Scientist: This site on a cytosolic protein from Staphylococcus poses a chemical problem: its helices mix greasy side chains with charged and amide groups, so a binder must cover the former while accommodating the latter. Our binder is a nanobody.

The target sequence is: MFTGYKKISDLETAYDEERRKLNDKLEQLQEIKHQIKLDCEYSYDCFLYLKNKMDYSQESNVKMTHIINEFNDEMTQRIKNEEMKIERSKDELKREYLKEIEKMGGRE

The starting nanobody is: QLQLVESGGGLVQAGGSMRLSCAASGTVTILLMGWHRQAPGKQRELVAKIGRASAVYDDSVKGRFTISRDNTKNTVYLQMNSLKVEDTAVYYCAALVLDDGVSEYWGQGTQVTVSS

Backbone model:
């Protein structure tokens, strides 16, 4: 990824740009995580309102709560897995960068 | 792969109303959709966003704008009321998808011009 640069400053700029792209993806995942939390809170609030105004069966009550929790757990795990992939990519990006810096002998 | 197509922009007098629509093409489940705007000489800023159900608004548009979403059509709407000259901008639809990784998609933008 970082081969072919003549100046260290150009190599640093390229590294910073690729790292920024990975950090942008982490921010996007945090945005999704937050929105999922809001959606789940909204769903629970709507469910509690309807339970209070209507005669819901105990079976329906358990089933609805289960659906919300299963969605939240699945999305939480998927987001965690993606965050881990991005962190590993950042580690590899840094290793590749440092390798190229060493090859260039720190010129410029 | 996802395409976002905006519609509904144009010219309106201050105090008026306008409705923007954004249709997403494809079969991908979209977790977050929203509207951003960019006025001349300014950075693009969030206007409103909506998950599967819950909406979040920028303070400058609360009470005037309403975002809604039809998940069966993958379409998001922005109802803009009590428009001000300061609302003049290019409005962009955006979507976040979590599939094999996270992806961000943007529409081409639609011009909204509010005249005094």
């Amino acid at each position: 990824m970082f081969t072919g640069y003549k100046k260290i400053s150009d190599l640093e700029t390229a590294y910073d740009e690729e790292r920024r792209k990975l950090n942008d993806k982490l921010e996007q995942l945090q945005e999704i995580k937050h929105q999922i939390k809001l959606d789940c809170e909204y769903s629970y609030d709507c469910f509690l309102y309807l339970k209070n105004k209507m005669d819901y069966s105990q079976e329906s009550n358990v089933k609805m709560t289960h659906i919300i929790n299963e969605f939240n757990d699945e999305m939480t795990q998927r987001i965690k897995n993606e965050e881990m992939k991005i962190e590993r990519s950042k580690d590899e990006l840094k290793r590749e960068y440092l390798k190229e810096i060493e090859k260039m002998g720190g010129r410029e | 792969q996802l395409q976002l197509v905006e519609s509904g922009g144009g010219l309106v007098q201050a105090g008026g109303s306008m409705r923007l629509s954004c249709a997403a093409s494809g079969t991908v489940t979209i977790l977050l959709m929203g509207w951003h705007r960019q006025a001349p000489g300014k950075q693009r800023e969030l206007v409103a966003k909506i998950g599967r159900a819950s909406a979040v608004y920028d303070d400058s548009v609360k009470g005037r704008f309403t975002i809604s979403r039809d998940n069966t059509k993958n379409t998001v709407y922005l109802q803009m009321n009590s428009l001000k000259v300061e609302d003049t901008a290019v409005y962009y639809c955006a979507a976040l998808v979590l599939d094999d990784g996270v992806s961000e998609y943007w529409g081409q933008g639609t011009q909204v011009t509010v005249s005094s």

Colleague: All structures and outcomes here are computed, with no laboratory measurement behind them. Numbering runs sequentially along each chain and follows no antibody scheme. Each variant makes replacements in the parent, the best nanobody so far, and is compared with it.

Scientist: Binder L31, in CDR1, rests against target I32 and M75. Does L31M leave binding unchanged?

Colleague: No, predicted binding goes up, and this variant becomes the parent. Methionine keeps both contacts and reaches target I36. Its flexible chain may fit this patch more comfortably than branched leucine.

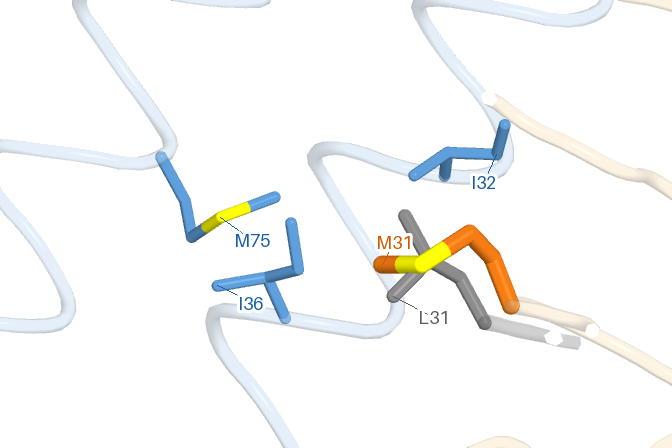
L31M is shown with the old side chain gray, the new one orange, and target I32, I36 and M75 blue. Each close-up shows one of several predicted models, with close polar atoms joined by dashes; the description keeps to bonds found in a majority of the models.

Scientist: Binder D100, in CDR3, lies near the like charge of target E82. Does D100N improve binding?

Colleague: No, it is predicted to be roughly neutral, so D100 stays. Asparagine only grazes E82, and removing the apparent repulsion seems to gain little.

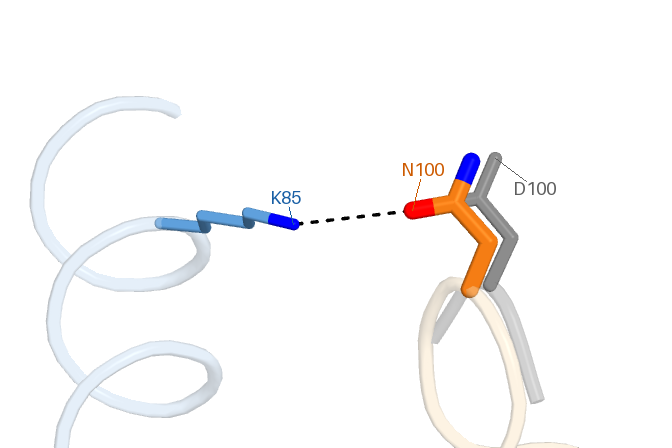
D100N is shown beside target K85.

Scientist: Binder G51, in CDR2, just brushes target Q35 and D39. Explain briefly how G51P changes binding.

Colleague: It severely erodes predicted binding, leaving no reliable placement for the nanobody. Proline probably restricts a backbone that needs glycine's freedom.

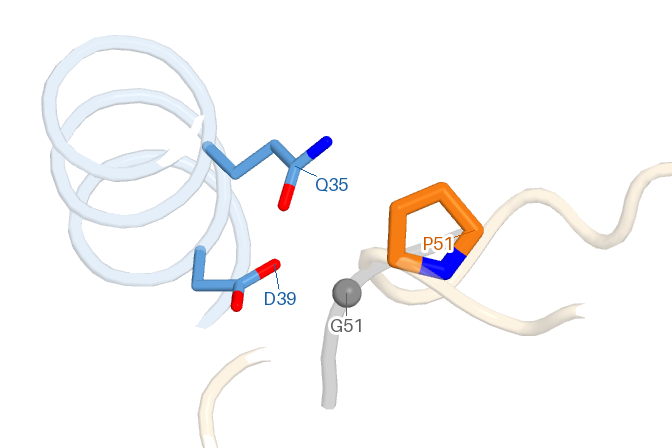
G51P is shown with target Q35 and D39.

Scientist: In CDR2, binder S54 touches target L38 and D39, hydrogen-bonding to the L38 backbone and to D39. Its own backbone bonds to target Q35 and D39. With S54A, would binding suffer?

Colleague: No, it is expected to improve, and S54A is carried forward. Alanine keeps its backbone's bonds and nestles against target L38, D39 and Y42. Perhaps the hydroxyl's bonds do not repay the cost of taking it out of water.

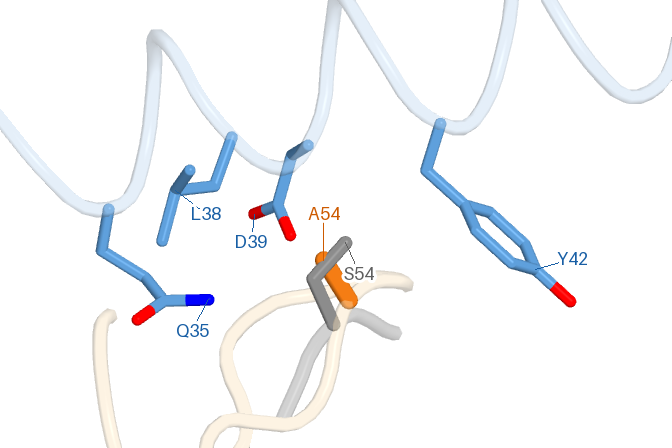
S54A is shown among target Q35, L38, D39 and Y42.

Scientist: Binder L32, in CDR1, lies against target E31 and Q35. I'm curious whether L32Y holds the target more firmly than the parent does.

Colleague: No, far less firmly in the prediction. Tyrosine hydrogen-bonds to E31 and still touches Q35, but its ring may be too bulky here.

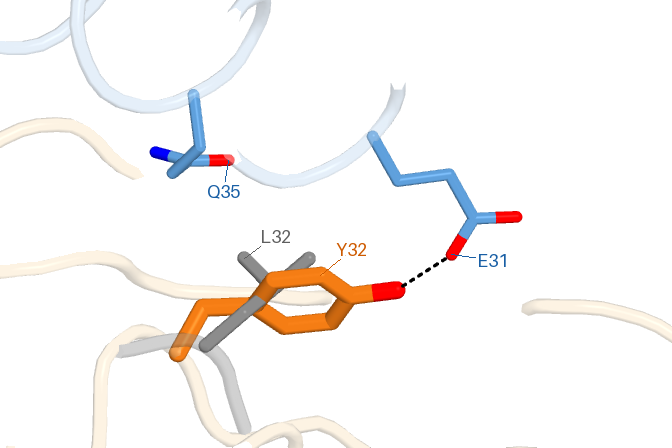
L32Y is shown with target E31 and Q35.

Scientist: Binder A53, in CDR2, touches target D39 and Y42 and bonds to D39 through its backbone. How's binding affected by L32H+A53N, which also replaces that leucine beside target E31 and Q35?

Colleague: Very negatively, as modelled, and no trustworthy arrangement emerges. The tyrosine result casts suspicion on histidine, but either replacement could be responsible.

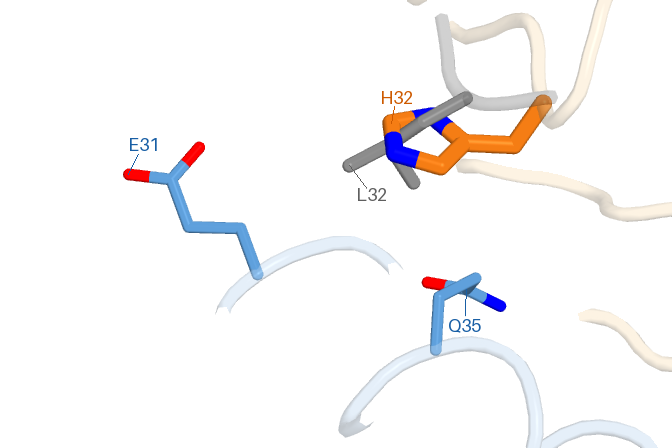
L32H is shown with target E31 and Q35.

Scientist: Binder M31 touches target I32, I36 and M75. Does M31N leave binding unchanged?

Colleague: Yes, predicted binding is about the same, and M31 stays. Asparagine retains only the contact with target I32. Reaching I36 therefore seems insufficient to explain methionine's advantage over leucine, and the contacts leave this tie unexplained.

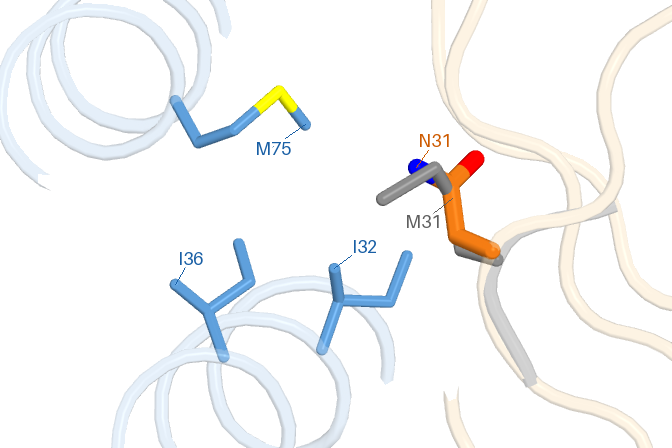
M31N is shown with target I32, I36 and M75.

Scientist: Binder I50, in CDR2, grazes target Q35. Binder V102, in CDR3, touches target K25, Q28 and L29, with a backbone bond to K25. Does I50Q+V102Y improve binding?

Colleague: No, predicted binding is much worse, with no dependable picture of the complex. Tyrosine might crowd the helix, or glutamine might unsettle CDR2, but their effects cannot be separated.

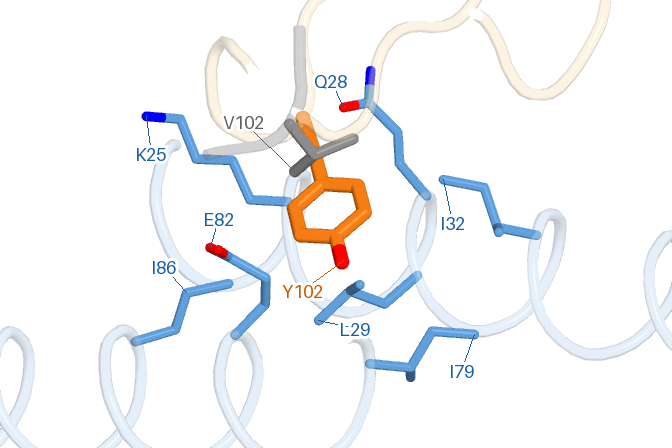
V102Y is shown among target K25, Q28, L29, I32, I79, E82 and I86.

Scientist: Binder D99, in CDR3, bonds through its backbone to target R78. How does D99Q change binding?

Colleague: It leaves computed binding about as is, so D99 stays. The bond survives, plausibly because it needs no particular side chain. Binder D100 also ceases to sit near target E82, without evident benefit.

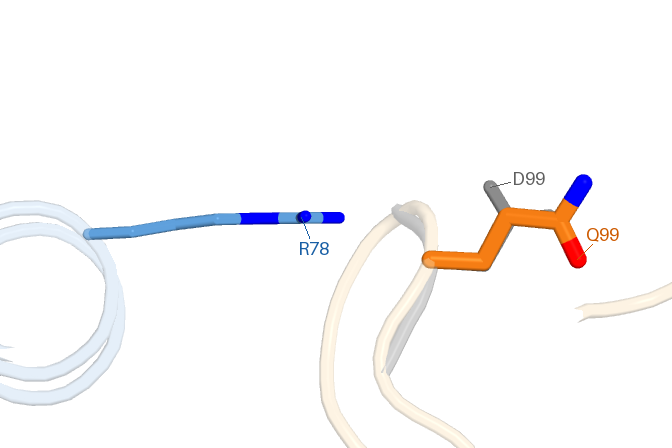
D99Q is shown beside target R78.

Scientist: Return to binder L32, against target E31 and Q35. If L32K were made, would binding suffer?

Colleague: Yes, predicted binding suffers greatly. Lysine forms a salt bridge with E31 but loses leucine's packing. Together with tyrosine, this suggests that a compact nonpolar fit matters more here than a polar bond.

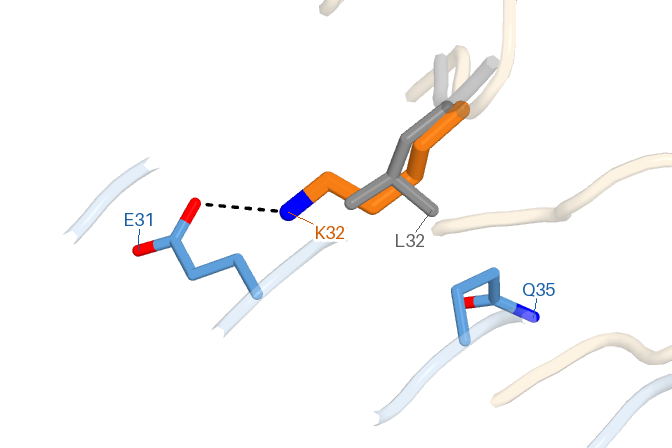
L32K is shown with target E31 and Q35.

Scientist: Binder A53 sits against target D39 and Y42. I wonder whether A53Y grips the target more firmly.

Colleague: No, about as firmly by prediction, so alanine remains. Tyrosine keeps both contacts and the backbone bond to D39, while binder A54 loses touch with target Y42. The ring seems to be accommodated without adding anything overall.

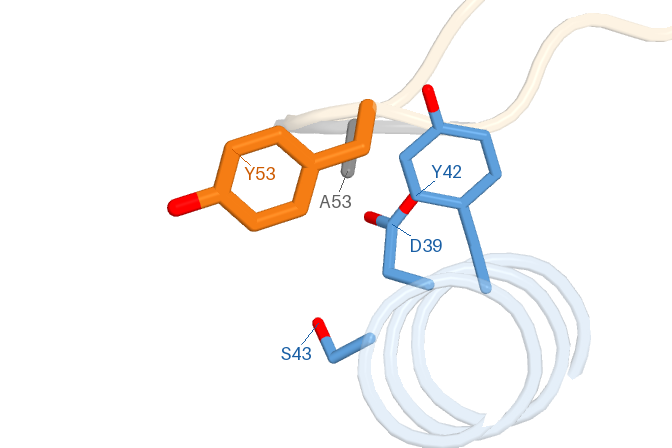
A53Y is shown with target D39, Y42 and S43.

Scientist: Binder L32 touches target E31 and Q35, while binder R52, in CDR2, makes a backbone bond to target D39. How's binding affected by L32I+R52Y?

Colleague: Positively, in the prediction, and both replacements enter the parent. Isoleucine keeps leucine's contacts and adds target I32. Tyrosine keeps the backbone bond and leans on target F71. Broader nonpolar contact may explain the gain, though neither replacement can be credited alone.

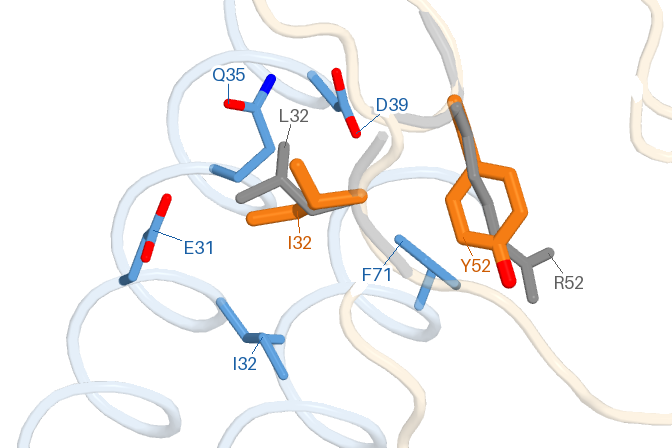
L32I+R52Y is shown with target E31, I32, Q35, D39 and F71.

Scientist: In CDR3, binder V97 has no lasting target contact, and binder S103 skims target Q28. Does V97T+S103E leave binding unchanged?

Colleague: Yes, essentially unchanged as computed, and the parent stands. Threonine grazes target I32, and glutamate forms a salt bridge with target K25. Binder D100 loses the bridge it makes to target K85 in the parent, so the changes may cancel, or each may matter little.

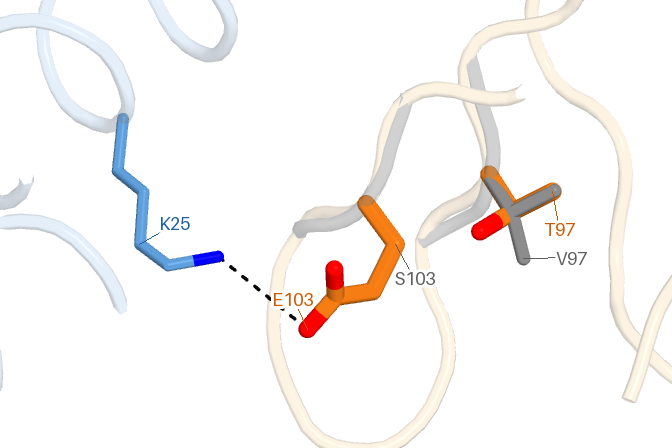
V97T+S103E is shown with target K25.

Scientist: Binder E104, in CDR3, now has only glancing contact with target Q28. Does E104R improve binding?

Colleague: No, the prediction is roughly neutral, so E104 stays. Arginine forms a salt bridge with target E31, but competition from water may leave that pairing worth little.

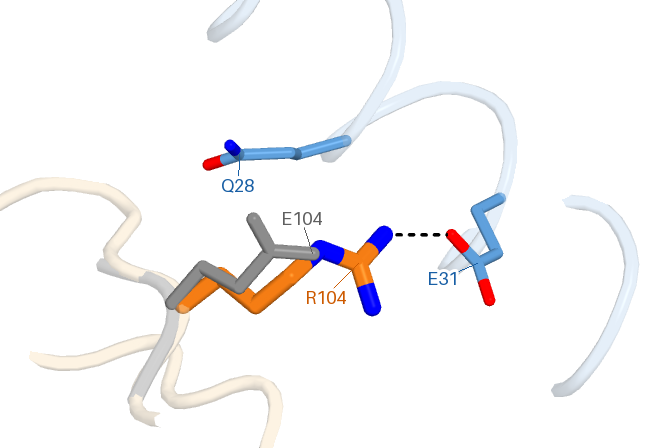
E104R is shown with target Q28 and E31.

Scientist: Binder L98, in CDR3, rests on target R78. Explain briefly how L98Y changes binding.

Colleague: It erodes predicted binding. Tyrosine touches target L29, R78 and E82 and bonds to the R78 backbone. However, binder D99 loses its backbone bond to R78, and binder D100 parts from target E82 and K85. The ring probably gains its contacts by displacing the neighbouring loop residues.

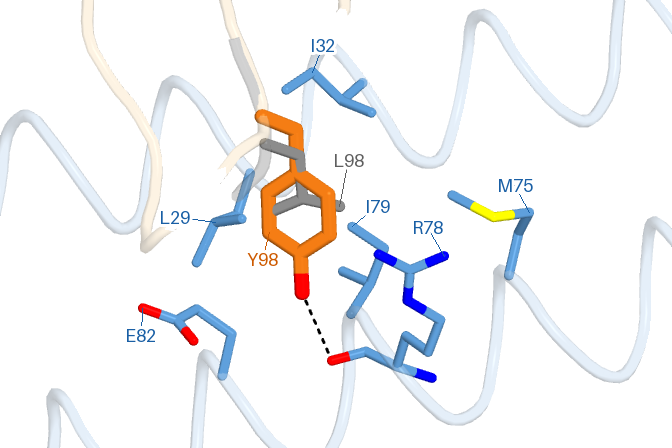
L98Y is shown among target L29, I32, M75, R78, I79 and E82.

Scientist: Binder A53 touches target Y42 and bonds through its backbone to target D39, while binder S103 brushes target Q28. Would binding suffer with A53V+S103E?

Colleague: No, it is expected to hold steady, and neither replacement is kept. Valine preserves alanine's contacts and adds packing against D39, while glutamate again pairs with target K25. Both positions appear tolerant.

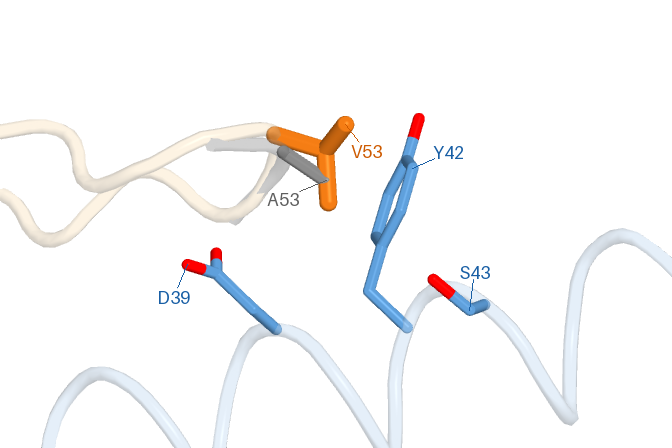
A53V is shown with target D39, Y42 and S43.

Scientist: Binder V28, in CDR1, makes no consistent target contact. I'm curious whether V28G leaves the target more firmly bound.

Colleague: No, about as firmly in the model, so valine stays. Glycine makes no lasting contact either, which probably explains the indifference.

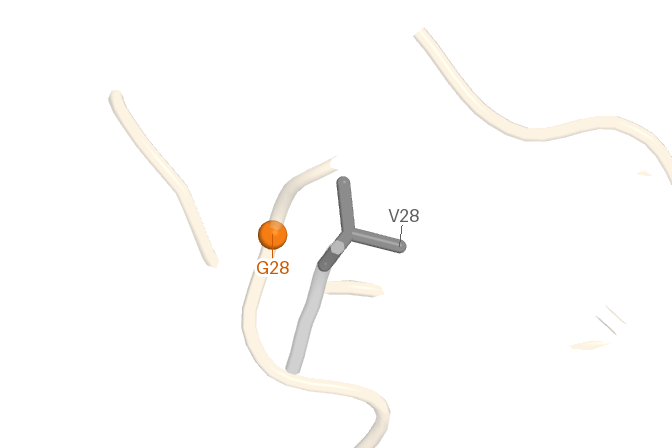
V28G is shown with no target residue close enough to draw.

Scientist: Which design is best overall?

Colleague: The one carrying L31M+L32I+R52Y+S54A. It is predicted to bind far better than the start, and its interface is modelled with confidence.

Its sequence is: QLQLVESGGGLVQAGGSMRLSCAASGTVTIMIMGWHRQAPGKQRELVAKIGYAAAVYDDSVKGRFTISRDNTKNTVYLQMNSLKVEDTAVYYCAALVLDDGVSEYWGQGTQVTVSS

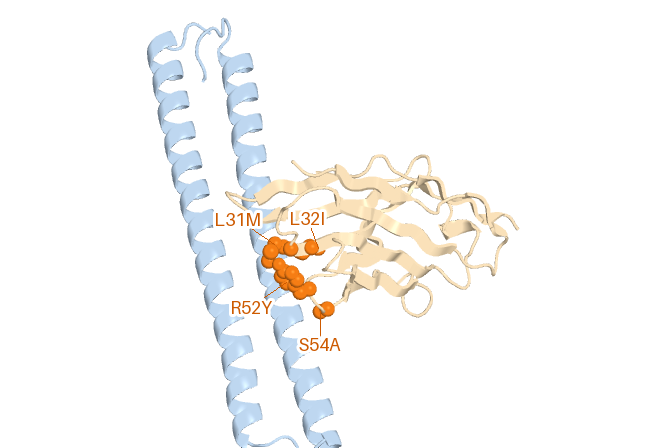
The final complex is shown with the target pale blue, the binder pale orange, and side chains that differ from the start as orange spheres.

Scientist: What does this target want from a binder?

Colleague: The predictions favor nonpolar packing alongside backbone hydrogen bonds. In CDR1, binder M31 covers target I32, I36 and M75, although asparagine does about as well. Binder position 32 is choosier, favoring leucine or isoleucine against target E31 and Q35.

In CDR2, they favor glycine at 51 and alanine at 54, with the backbone of 52 to 54 bonded to target D39. Binder Y52 reaches target F71, though its support comes only jointly with L32I, and binder position 53 accepts a larger side chain.

In CDR3, they favor leucine at 98 against target R78, with the backbones of binder D99 and V102 bonded to target R78 and K25 respectively. Binder L96 covers target Q28, E31 and I32, and CDR2's K49 pairs with target E31, but neither is varied here.

The predictions argue against proline at binder position 51, tyrosine or lysine at 32, tyrosine at 98, and the pairs L32H+A53N and I50Q+V102Y. Charged as this surface is, no replacement that forms its own new salt bridge improves predicted binding.